Antibody Edits Against a Bacterial Metallothionein

The target is a bacterial metallothionein: MVDIVLESTIKCPSCGHQKTETMPTDSCQYFYECESCHVLLKPKHGDCCVFCSYATVPCPPIQQGSGCCAPGP

The starting antibody Fv, numbered sequentially along each chain: VH: QVQLVQSGAEVKKPGASVKVSCKASGYTFTYHPISWVRQAPGQGLEWMGVIDSFNSAEYAQKLQGRVTMTTDTSTSTAYMELRSLRSDDTAVYYCARLTPRGMDVWGQGTTVTVSS VL: DIQMTQSPSSLSASVGDRVTITCRASEDIYDKLSWYQQKPGKAPKLLIYAADDLYTGVPSRFSGSGSGTDFTLTISSLQPEDFATYYCQQMYDKITFGQGTKLEIK

Folding the sequences together gives this model.
């Protein structure tokens, strides 16, 4: 596994607006408000975070293989 | 052990508010949102909403305007506040960890009784 | 909101019986359905997710099937500890539960 990528470009599925975000390193972000159309995004079914669903790079816990999508513990 | 521990039972009068806490342990709190579900006596389960660690929430339409969910990541605790209580808000209130597979870990439940 | 209708509302069965509970969604929810077991005074427990996948630690006598709008939970050989109330739950759009099916000892 290479170094964690923190920047990810999210594309709003409703209006197409794109923004590059710096993702939190220790969190799986579930909700995201599009700054253009103000729709509240949530992950597609089966995904654990909005970056996994709509962005170029998944959230950092997923990149590390230890994240919110993994079965418990 | 993955565990959600809720605050104790509450007795309230109509018109009051109640705030229930849900403390998580045994996992990384910021990896999963918390869902709240209630169950009136002898009735089925009713979803109330879901809150993430950035304090963004989605609420059930029926409760929109009366419920507020929050989190405190420094204490790994989620909160649900229900305002303008009515007698039909009498229920057991559960928090549960939400995953793409469903609600896999539940709190023990908090009984809220609303009576005059 | 997506409505979930369970059938039957209650049933009585004996240890060793094969039991089938159904759940119908008011619109296509694909395979986004979970089943929960709840005993009196206790929180629900997740049994099945994605319509037919067993959650960790759930006995293999439990199985799920279906997709779209019609789903089934089957217990192949009922055990004493299986007497409980069962709920289906969709998570395709928000979350809604079925009204529950109470399974009682005959």
């Amino acid at each position: 596994m290479v170094d964690i990528v923190l920047e990810s470009t999210i594309k709003c599925p409703s209006c197409g607006h794109q923004k590059t975000e710096t993702m939190p390193t220790d969190s799986c972000q579930y909700f995201y408000e599009c700054e253009s159309c103000h729709v509240l995004l949530k992950p597609k079914h089966g995904d654990c975070c909005v970056f996994c669903s709509y962005a170029t790079v998944p959230c950092p816990p997923i990149q590390q293989g230890s994240g919110c999508c993994a079965p418990g513990p | 052990q993955v565990q959600l521990v809720q605050s104790g039972a509450e007795v309230k009068k109509p018109g009051a508010s109640v705030k229930v806490s849900c403390k998580a342990s045994g996992y990384t709190f910021t990896y999963h949102p918390i869902s709240w579900v209630r169950q009136a006596p002898g009735q089925g389960l009713e979803w109330m909403g879901v809150i993430d660690s950035f304090n963004s929430a989605e609420y059930a339409q029926k409760l929109q305007g009366r419920v507020t969910m929050t989190t405190d990541t420094s204490t790994s605790t989620a909160y649900m506040e229900l305002r303008s209580l009515r007698s039909d808000d009498t229920a057991v209130y559960y928090c549960a960890r939400l995953t793409p597979r469903g609600m896999d870990v539940w709190g023990q439940g908090t009984t809220v009784t609303v009576s005059s | 909101d997506i409505q979930m209708t369970q059938s039957p509302s209650s049933l009585s069965a004996s240890v060793g019986d094969r039991v089938t509970i159904t759940c119908r969604a008011s619109e296509d929810i694909y395979d986004k359905l979970s089943w929960y077991q709840q005993k009196p005074g206790k929180a629900p427990k997740l049994l099945i997710y994605a319509a037919d996948d067993l959650y960790t630690g759930v006995p293999s006598r439990f199985s799920g099937s279906g997709s779209g709008t019609d789903f089934t939970l089957t217990i192949s050989s009922l055990q004493p500890e299986d007497f409980a109330t069962y709920y289906c739950q969709q998570m395709y759009d928000k979350i809604t539960f079925g009204q529950g099916t109470k399974l009682e000892i005959k």

All structures and all effects of edits here are computed predictions, not measurements.

1. Problem: Is predicted binding gained or reduced with heavy-chain Arg101 to His? Solution: Neither; it is about unchanged. Both side chains in this CDR-H3 position rest on target Pro71, so the contact apparently needs no full positive charge. The starting design remains the reference, the best design so far.

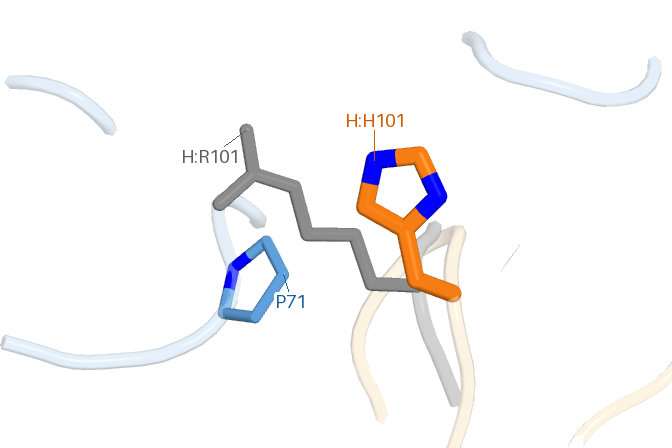
Heavy-chain Arg101 to His beside target Pro71, with the old side chain gray, the new one orange and target residues blue. These views use one predicted model apiece and draw its polar contacts as dashes; the text goes by what most predictions agree on, which may be fewer bonds.

2. Problem: In which direction does heavy-chain Val50 to Ile push predicted binding? Solution: Downward. Valine, in CDR-H2, lies against target Phe31. Isoleucine also reaches target Lys42, but the antibody docks differently, suggesting little room for an extra carbon. Valine stays.

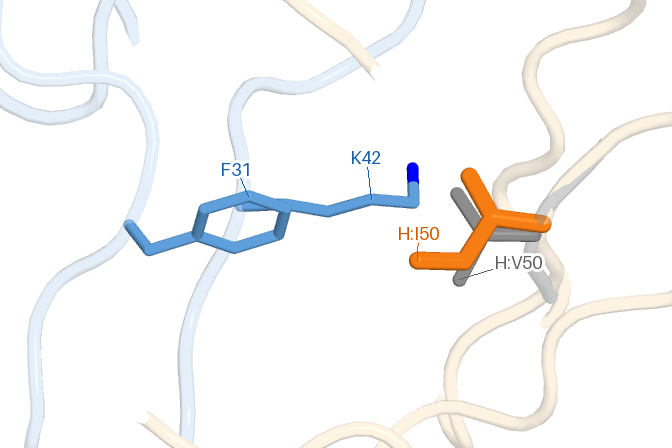
Heavy-chain Val50 to Ile with target Phe31 and Lys42, the reference overlaid on the variant's pose.

3. Problem: Would heavy-chain Asp52 to Glu, with heavy-chain Leu98 to Ile, hurt how this binder sticks? Solution: Yes, it is predicted to hurt badly. Asp52 nestles against target Tyr30 and Phe31 and hydrogen-bonds to the latter's backbone, while Leu98 grazes that tyrosine. The variant has no reliable placement and is dropped. Longer glutamate may overshoot the backbone, though either edit could be responsible.

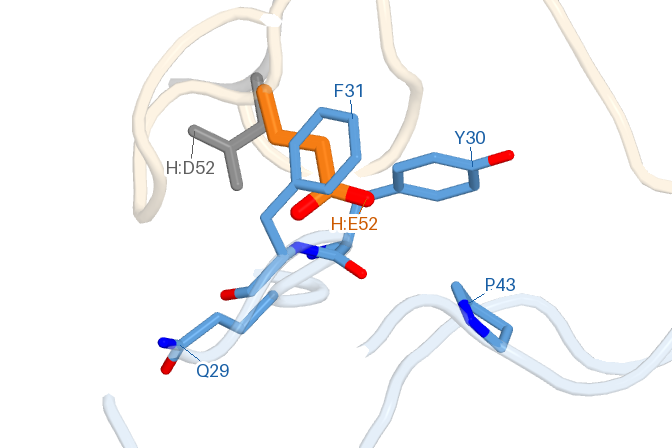
Heavy-chain Asp52 to Glu near target Tyr30 and Phe31, overlaid on the reference pose.

4. Problem: Is the target expected to be bound less tightly after heavy-chain Phe54 to Val and Leu98 to Pro? Solution: Yes, less tightly. The CDR-H2 phenylalanine covers target Pro24, Ser27 and Gln29; valine reaches only Gln29. Proline, in CDR-H3, trades a faint touch on target Tyr30 for one on Cys69. Lost coverage is a plausible cause, but the edits are not separated, and neither is kept.

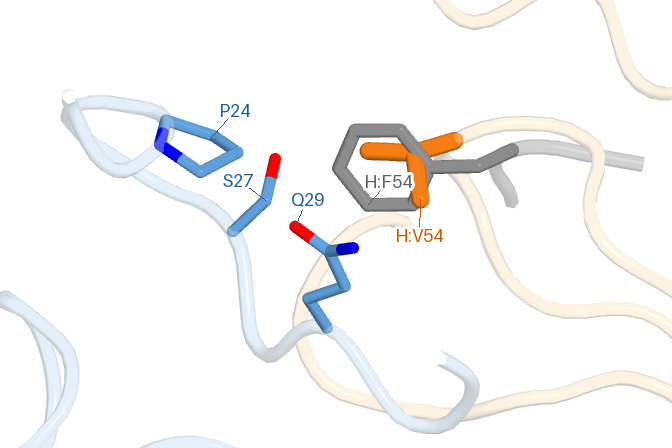
Heavy-chain Phe54 to Val with target Pro24, Ser27 and Gln29.

5. Problem: Is modelled binding gained or reduced with heavy-chain Tyr31 to Ser? Solution: Greatly reduced. This CDR-H1 tyrosine spans target Asp26, Cys28, Pro61, Ser66 and Cys68, and with serine no dependable pose emerges. A broad ring probably bridges these separate stretches as a small side chain cannot. Tyrosine stays.

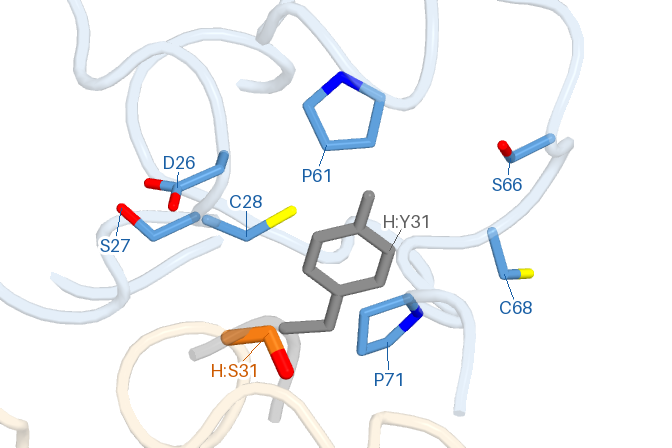
Heavy-chain Tyr31 to Ser among target Asp26, Cys28, Pro61, Ser66 and Cys68.

6. Problem: Which way do heavy-chain Ala57 to Ser and Glu58 to Asp push predicted binding? Solution: Sharply downward. In CDR-H2, Ala57 brushes target Phe31 and Leu40, while Glu58 leans on Phe31 and forms a salt bridge with target Lys42. Neither replacement holds a steady contact, and the pose shifts. Aspartate may be too short for the bridge, though serine could share the blame. Both are discarded.

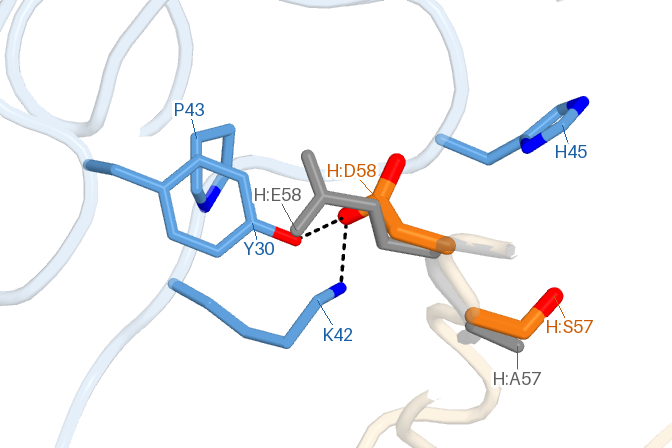
Heavy-chain Glu58 to Asp and Ala57 to Ser near target Tyr30 and Lys42, the reference overlaid on the variant's pose.

7. Problem: Would heavy-chain Val50 to Met hurt the antibody's hold? Solution: Yes, it is predicted to hurt. Methionine adds target Tyr30 and Lys42 to valine's Phe31 contact, but in a different pose. As with isoleucine, extra bulk seems to displace the antibody, so valine remains.

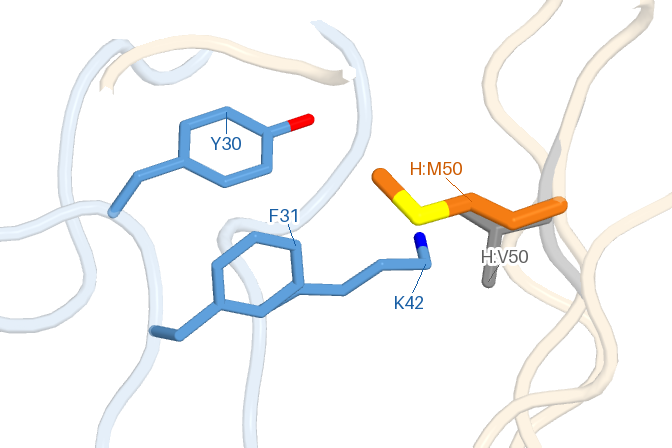
Heavy-chain Val50 to Met with target Tyr30, Phe31 and Lys42, the reference overlaid on the variant's pose.

8. Problem: Will modelled binding be less tight after heavy-chain Arg97 to Asn and Arg101 to Phe? Solution: Yes, less tight. Position 97 only skims the target's tail, at Gly72 before and Pro71 after, while position 101 moves from target Pro71 to Ala70. Histidine was tolerated at 101, so losing that arginine alone seems an unlikely explanation. Both arginines stay.

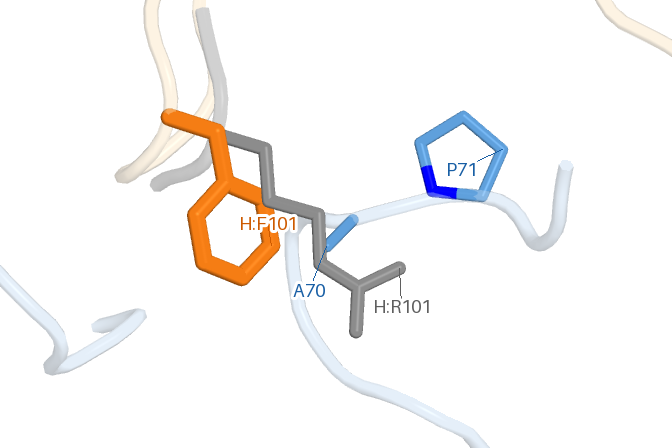
Heavy-chain Arg101 to Phe with target Ala70 and Pro71.

9. Problem: Is predicted binding gained or reduced with heavy-chain Val50 to Glu and Pro100 to Leu? Solution: Reduced. Glutamate leaves target Phe31 for Lys42, and leucine, in CDR-H3, leaves target Gly46 and Cys48 for Phe31, Glu33 and Leu40. Again a larger residue at 50 accompanies a different pose, although losing the rigid proline may also matter. The reference stands.

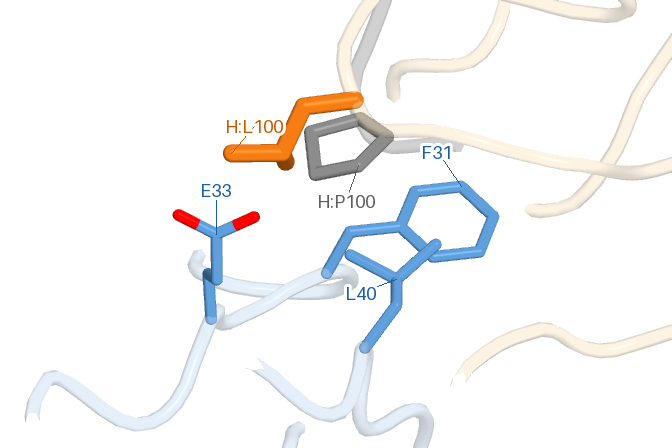
Heavy-chain Pro100 to Leu with target Phe31, Glu33 and Leu40, the reference overlaid on the variant's pose.

10. Problem: In which direction does heavy-chain Leu98 to Phe push predicted binding? Solution: Upward. Leucine hardly reaches target Tyr30, whereas phenylalanine settles against it, probably filling a gap with its larger ring. Heavy-chain Asp52 and Asp104 also gain hydrogen bonds to the backbone of target Tyr30 and Gly72, respectively. This variant becomes the reference.

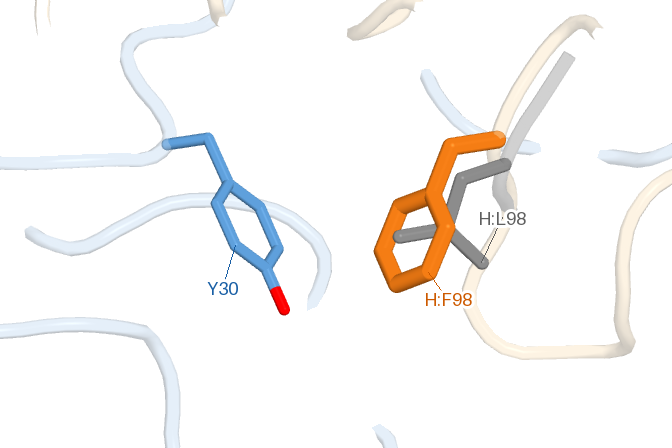
Heavy-chain Leu98 to Phe beside target Tyr30.

11. Problem: Would heavy-chain Thr30 to Ile, with light-chain Tyr92 to Arg, hurt binding? Solution: Yes, the predicted harm is severe. Thr30, in CDR-H1, hydrogen-bonds to the backbone of target Asp26 and Cys28 and touches Ser27. Tyr92, in CDR-L3, lies against target His45 and bonds to it through its backbone. The variant finds no credible pose and is dropped. Losing either threonine's hydroxyl or tyrosine's ring could explain it.

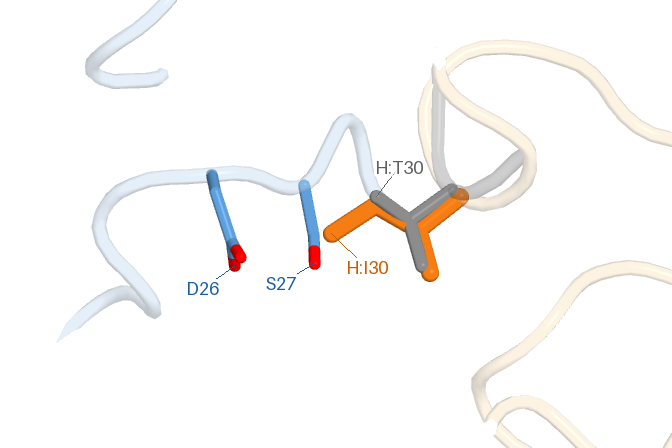
Heavy-chain Thr30 to Ile near target Asp26 and Ser27, overlaid on the reference pose.

12. Problem: Is the target expected to be held less tightly after heavy-chain Asp104 to Trp? Solution: No, about equally tightly. In CDR-H3, tryptophan keeps the contact with target Pro71 but loses the hydrogen bond to Gly72, while light-chain Asp93 gains a salt bridge with target Lys42. The lost bond may be dispensable or compensated. Aspartate stays.

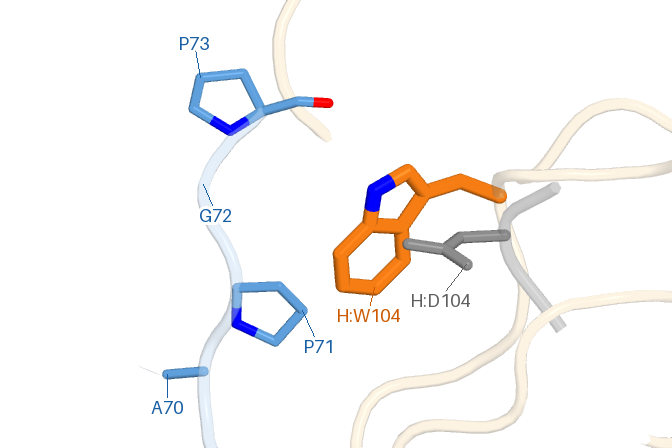
Heavy-chain Asp104 to Trp beside target Pro71 and Gly72.

13. Problem: Is modelled binding gained or reduced with light-chain Lys32 to Tyr and Lys94 to Leu? Solution: Gained. Position 32, in CDR-L1, meets target His45 before and after; position 94, in CDR-L3, still only grazes target Lys42. A ring may suit the histidine better, and leucine may ease repulsion between lysines, but the contacts do not settle which matters. Both edits enter the reference.

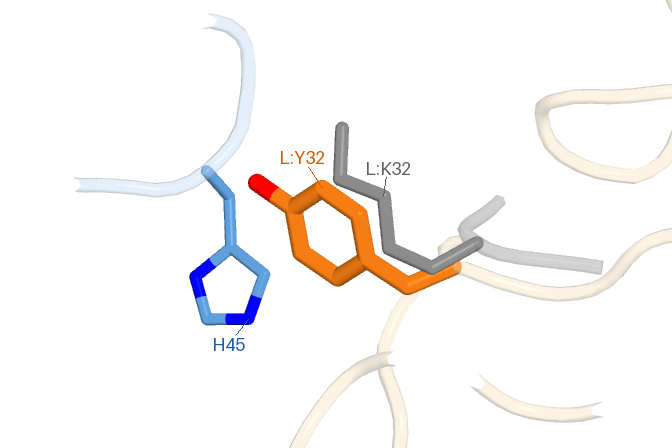
Light-chain Lys32 to Tyr beside target His45.

14. Problem: Which way does heavy-chain Asp52 to Tyr push predicted binding? Solution: Steeply downward. Aspartate now hydrogen-bonds to the backbone of both target Tyr30 and Phe31; tyrosine leaves no trustworthy pose. Together with the glutamate variant, this suggests a tight site suited to a short polar side chain. Aspartate is retained.

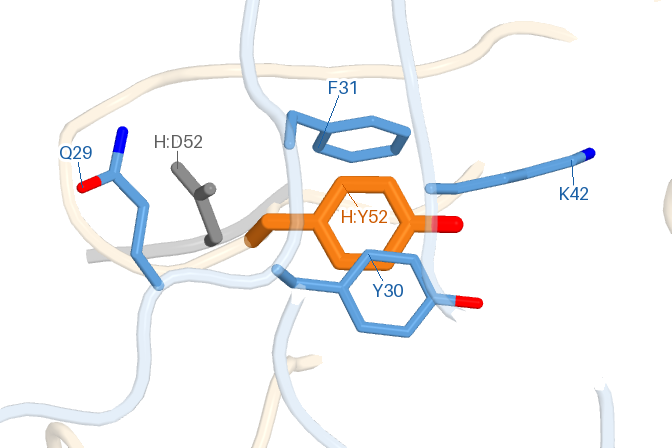
Heavy-chain Asp52 to Tyr near target Tyr30 and Phe31, overlaid on the reference pose.

15. Problem: Would heavy-chain Pro100 to Lys, with light-chain Tyr92 to Lys, hurt the antibody's grip? Solution: Yes, it is predicted to hurt greatly. The pose shifts, with Lys100 leaving target Gly46 and Cys48 for a salt bridge with Glu33, and Lys92 leaving target His45 for Cys69. The new charge pair apparently cannot repay the lost fit. Neither lysine is kept.

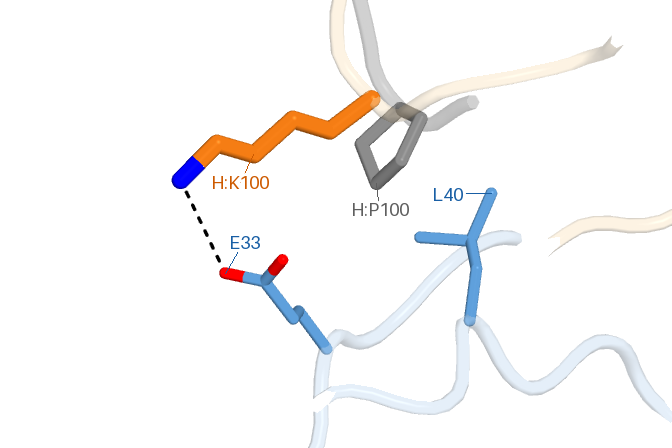
Heavy-chain Pro100 to Lys with target Glu33 and Leu40, the reference overlaid on the variant's pose.

16. Problem: Will modelled binding be less tight after heavy-chain Phe54 to Met and light-chain Asp93 to Gln? Solution: Yes, less tight. Methionine keeps target Pro24 and Gln29 but misses Ser27. Position 93 has no stable contact either way, yet neighboring light-chain Tyr92 loses its hydrogen bond to target His45. Either loss could matter, and the reference stands.

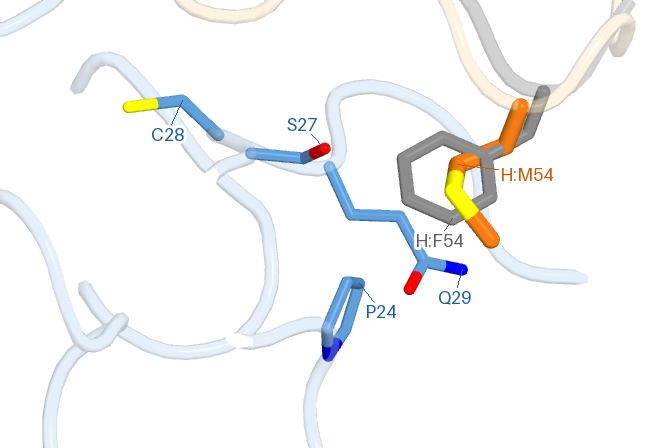
Heavy-chain Phe54 to Met with target Pro24, Ser27 and Gln29.

17. Problem: Is predicted binding gained or reduced with heavy-chain Pro100 to Tyr and light-chain Tyr32 to Ser? Solution: Neither; it is roughly unchanged. Tyr100 gives up target Gly46, keeps Cys48 and spreads over Cys69, Ala70 and Pro71, adding a backbone hydrogen bond with Cys69. Ser32 scarcely reaches target His45. Gain and loss may cancel, and neither edit is adopted.

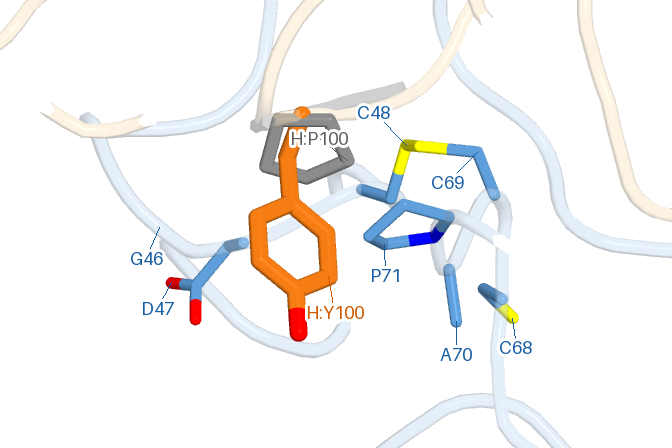
Heavy-chain Pro100 to Tyr with target Gly46, Cys48, Cys69, Ala70 and Pro71.

18. Problem: In which direction do heavy-chain Arg97 to Trp and light-chain Leu94 to Gln push predicted binding? Solution: Far downward. Arginine's slight touch on target Pro71 and Gly72 disappears, while glutamine, like leucine, skims target Lys42. Such faint contacts do not explain the drop; Arg97 may help shape CDR-H3. Both edits are dropped.

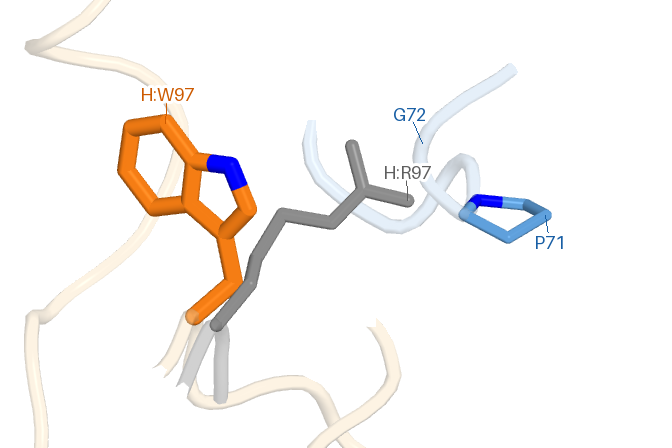
Heavy-chain Arg97 to Trp near target Pro71 and Gly72.

The best design carries heavy-chain Leu98 to Phe and light-chain Lys32 to Tyr and Lys94 to Leu. It is predicted to bind far better than the start, with moderate confidence in the interface: VH: QVQLVQSGAEVKKPGASVKVSCKASGYTFTYHPISWVRQAPGQGLEWMGVIDSFNSAEYAQKLQGRVTMTTDTSTSTAYMELRSLRSDDTAVYYCARFTPRGMDVWGQGTTVTVSS VL: DIQMTQSPSSLSASVGDRVTITCRASEDIYDYLSWYQQKPGKAPKLLIYAADDLYTGVPSRFSGSGSGTDFTLTISSLQPEDFATYYCQQMYDLITFGQGTKLEIK

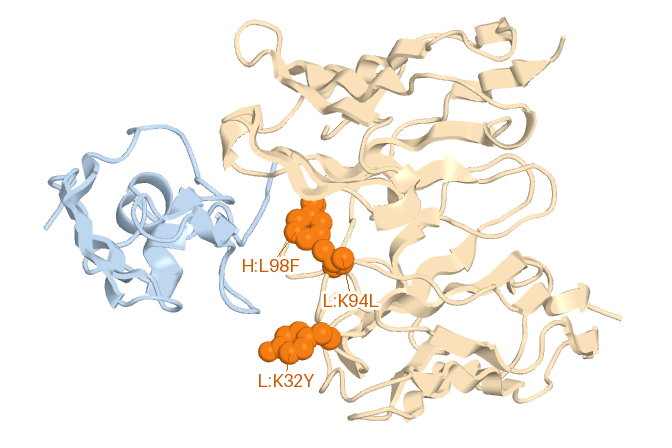
The final complex, target pale blue and binder pale orange, with side chains that differ from the start as orange spheres.

What does this target want? The predictions favor a broad ring at heavy-chain 31, bridging target Asp26, Pro61 and Cys68. Around target Tyr30 and Phe31, they favor heavy-chain Phe98 for aromatic packing, compact Val50, and short Asp52 for backbone hydrogen bonds.

With less certainty, since these were edited in pairs, they favor the hydroxyl of heavy-chain Thr30 by target Asp26, the ring of heavy-chain Phe54 over target Pro24, Ser27 and Gln29, and heavy-chain Glu58 reaching target Lys42. The same caution applies to light-chain Tyr32 and Tyr92 against target His45, nonpolar light-chain Leu94, and keeping heavy-chain Arg97.

Heavy-chain 101 and 104, by the target's tail, appear more forgiving. The predictions argue against shrinking heavy-chain 31, enlarging heavy-chain 50 or 52, and trading the established pose for new contacts.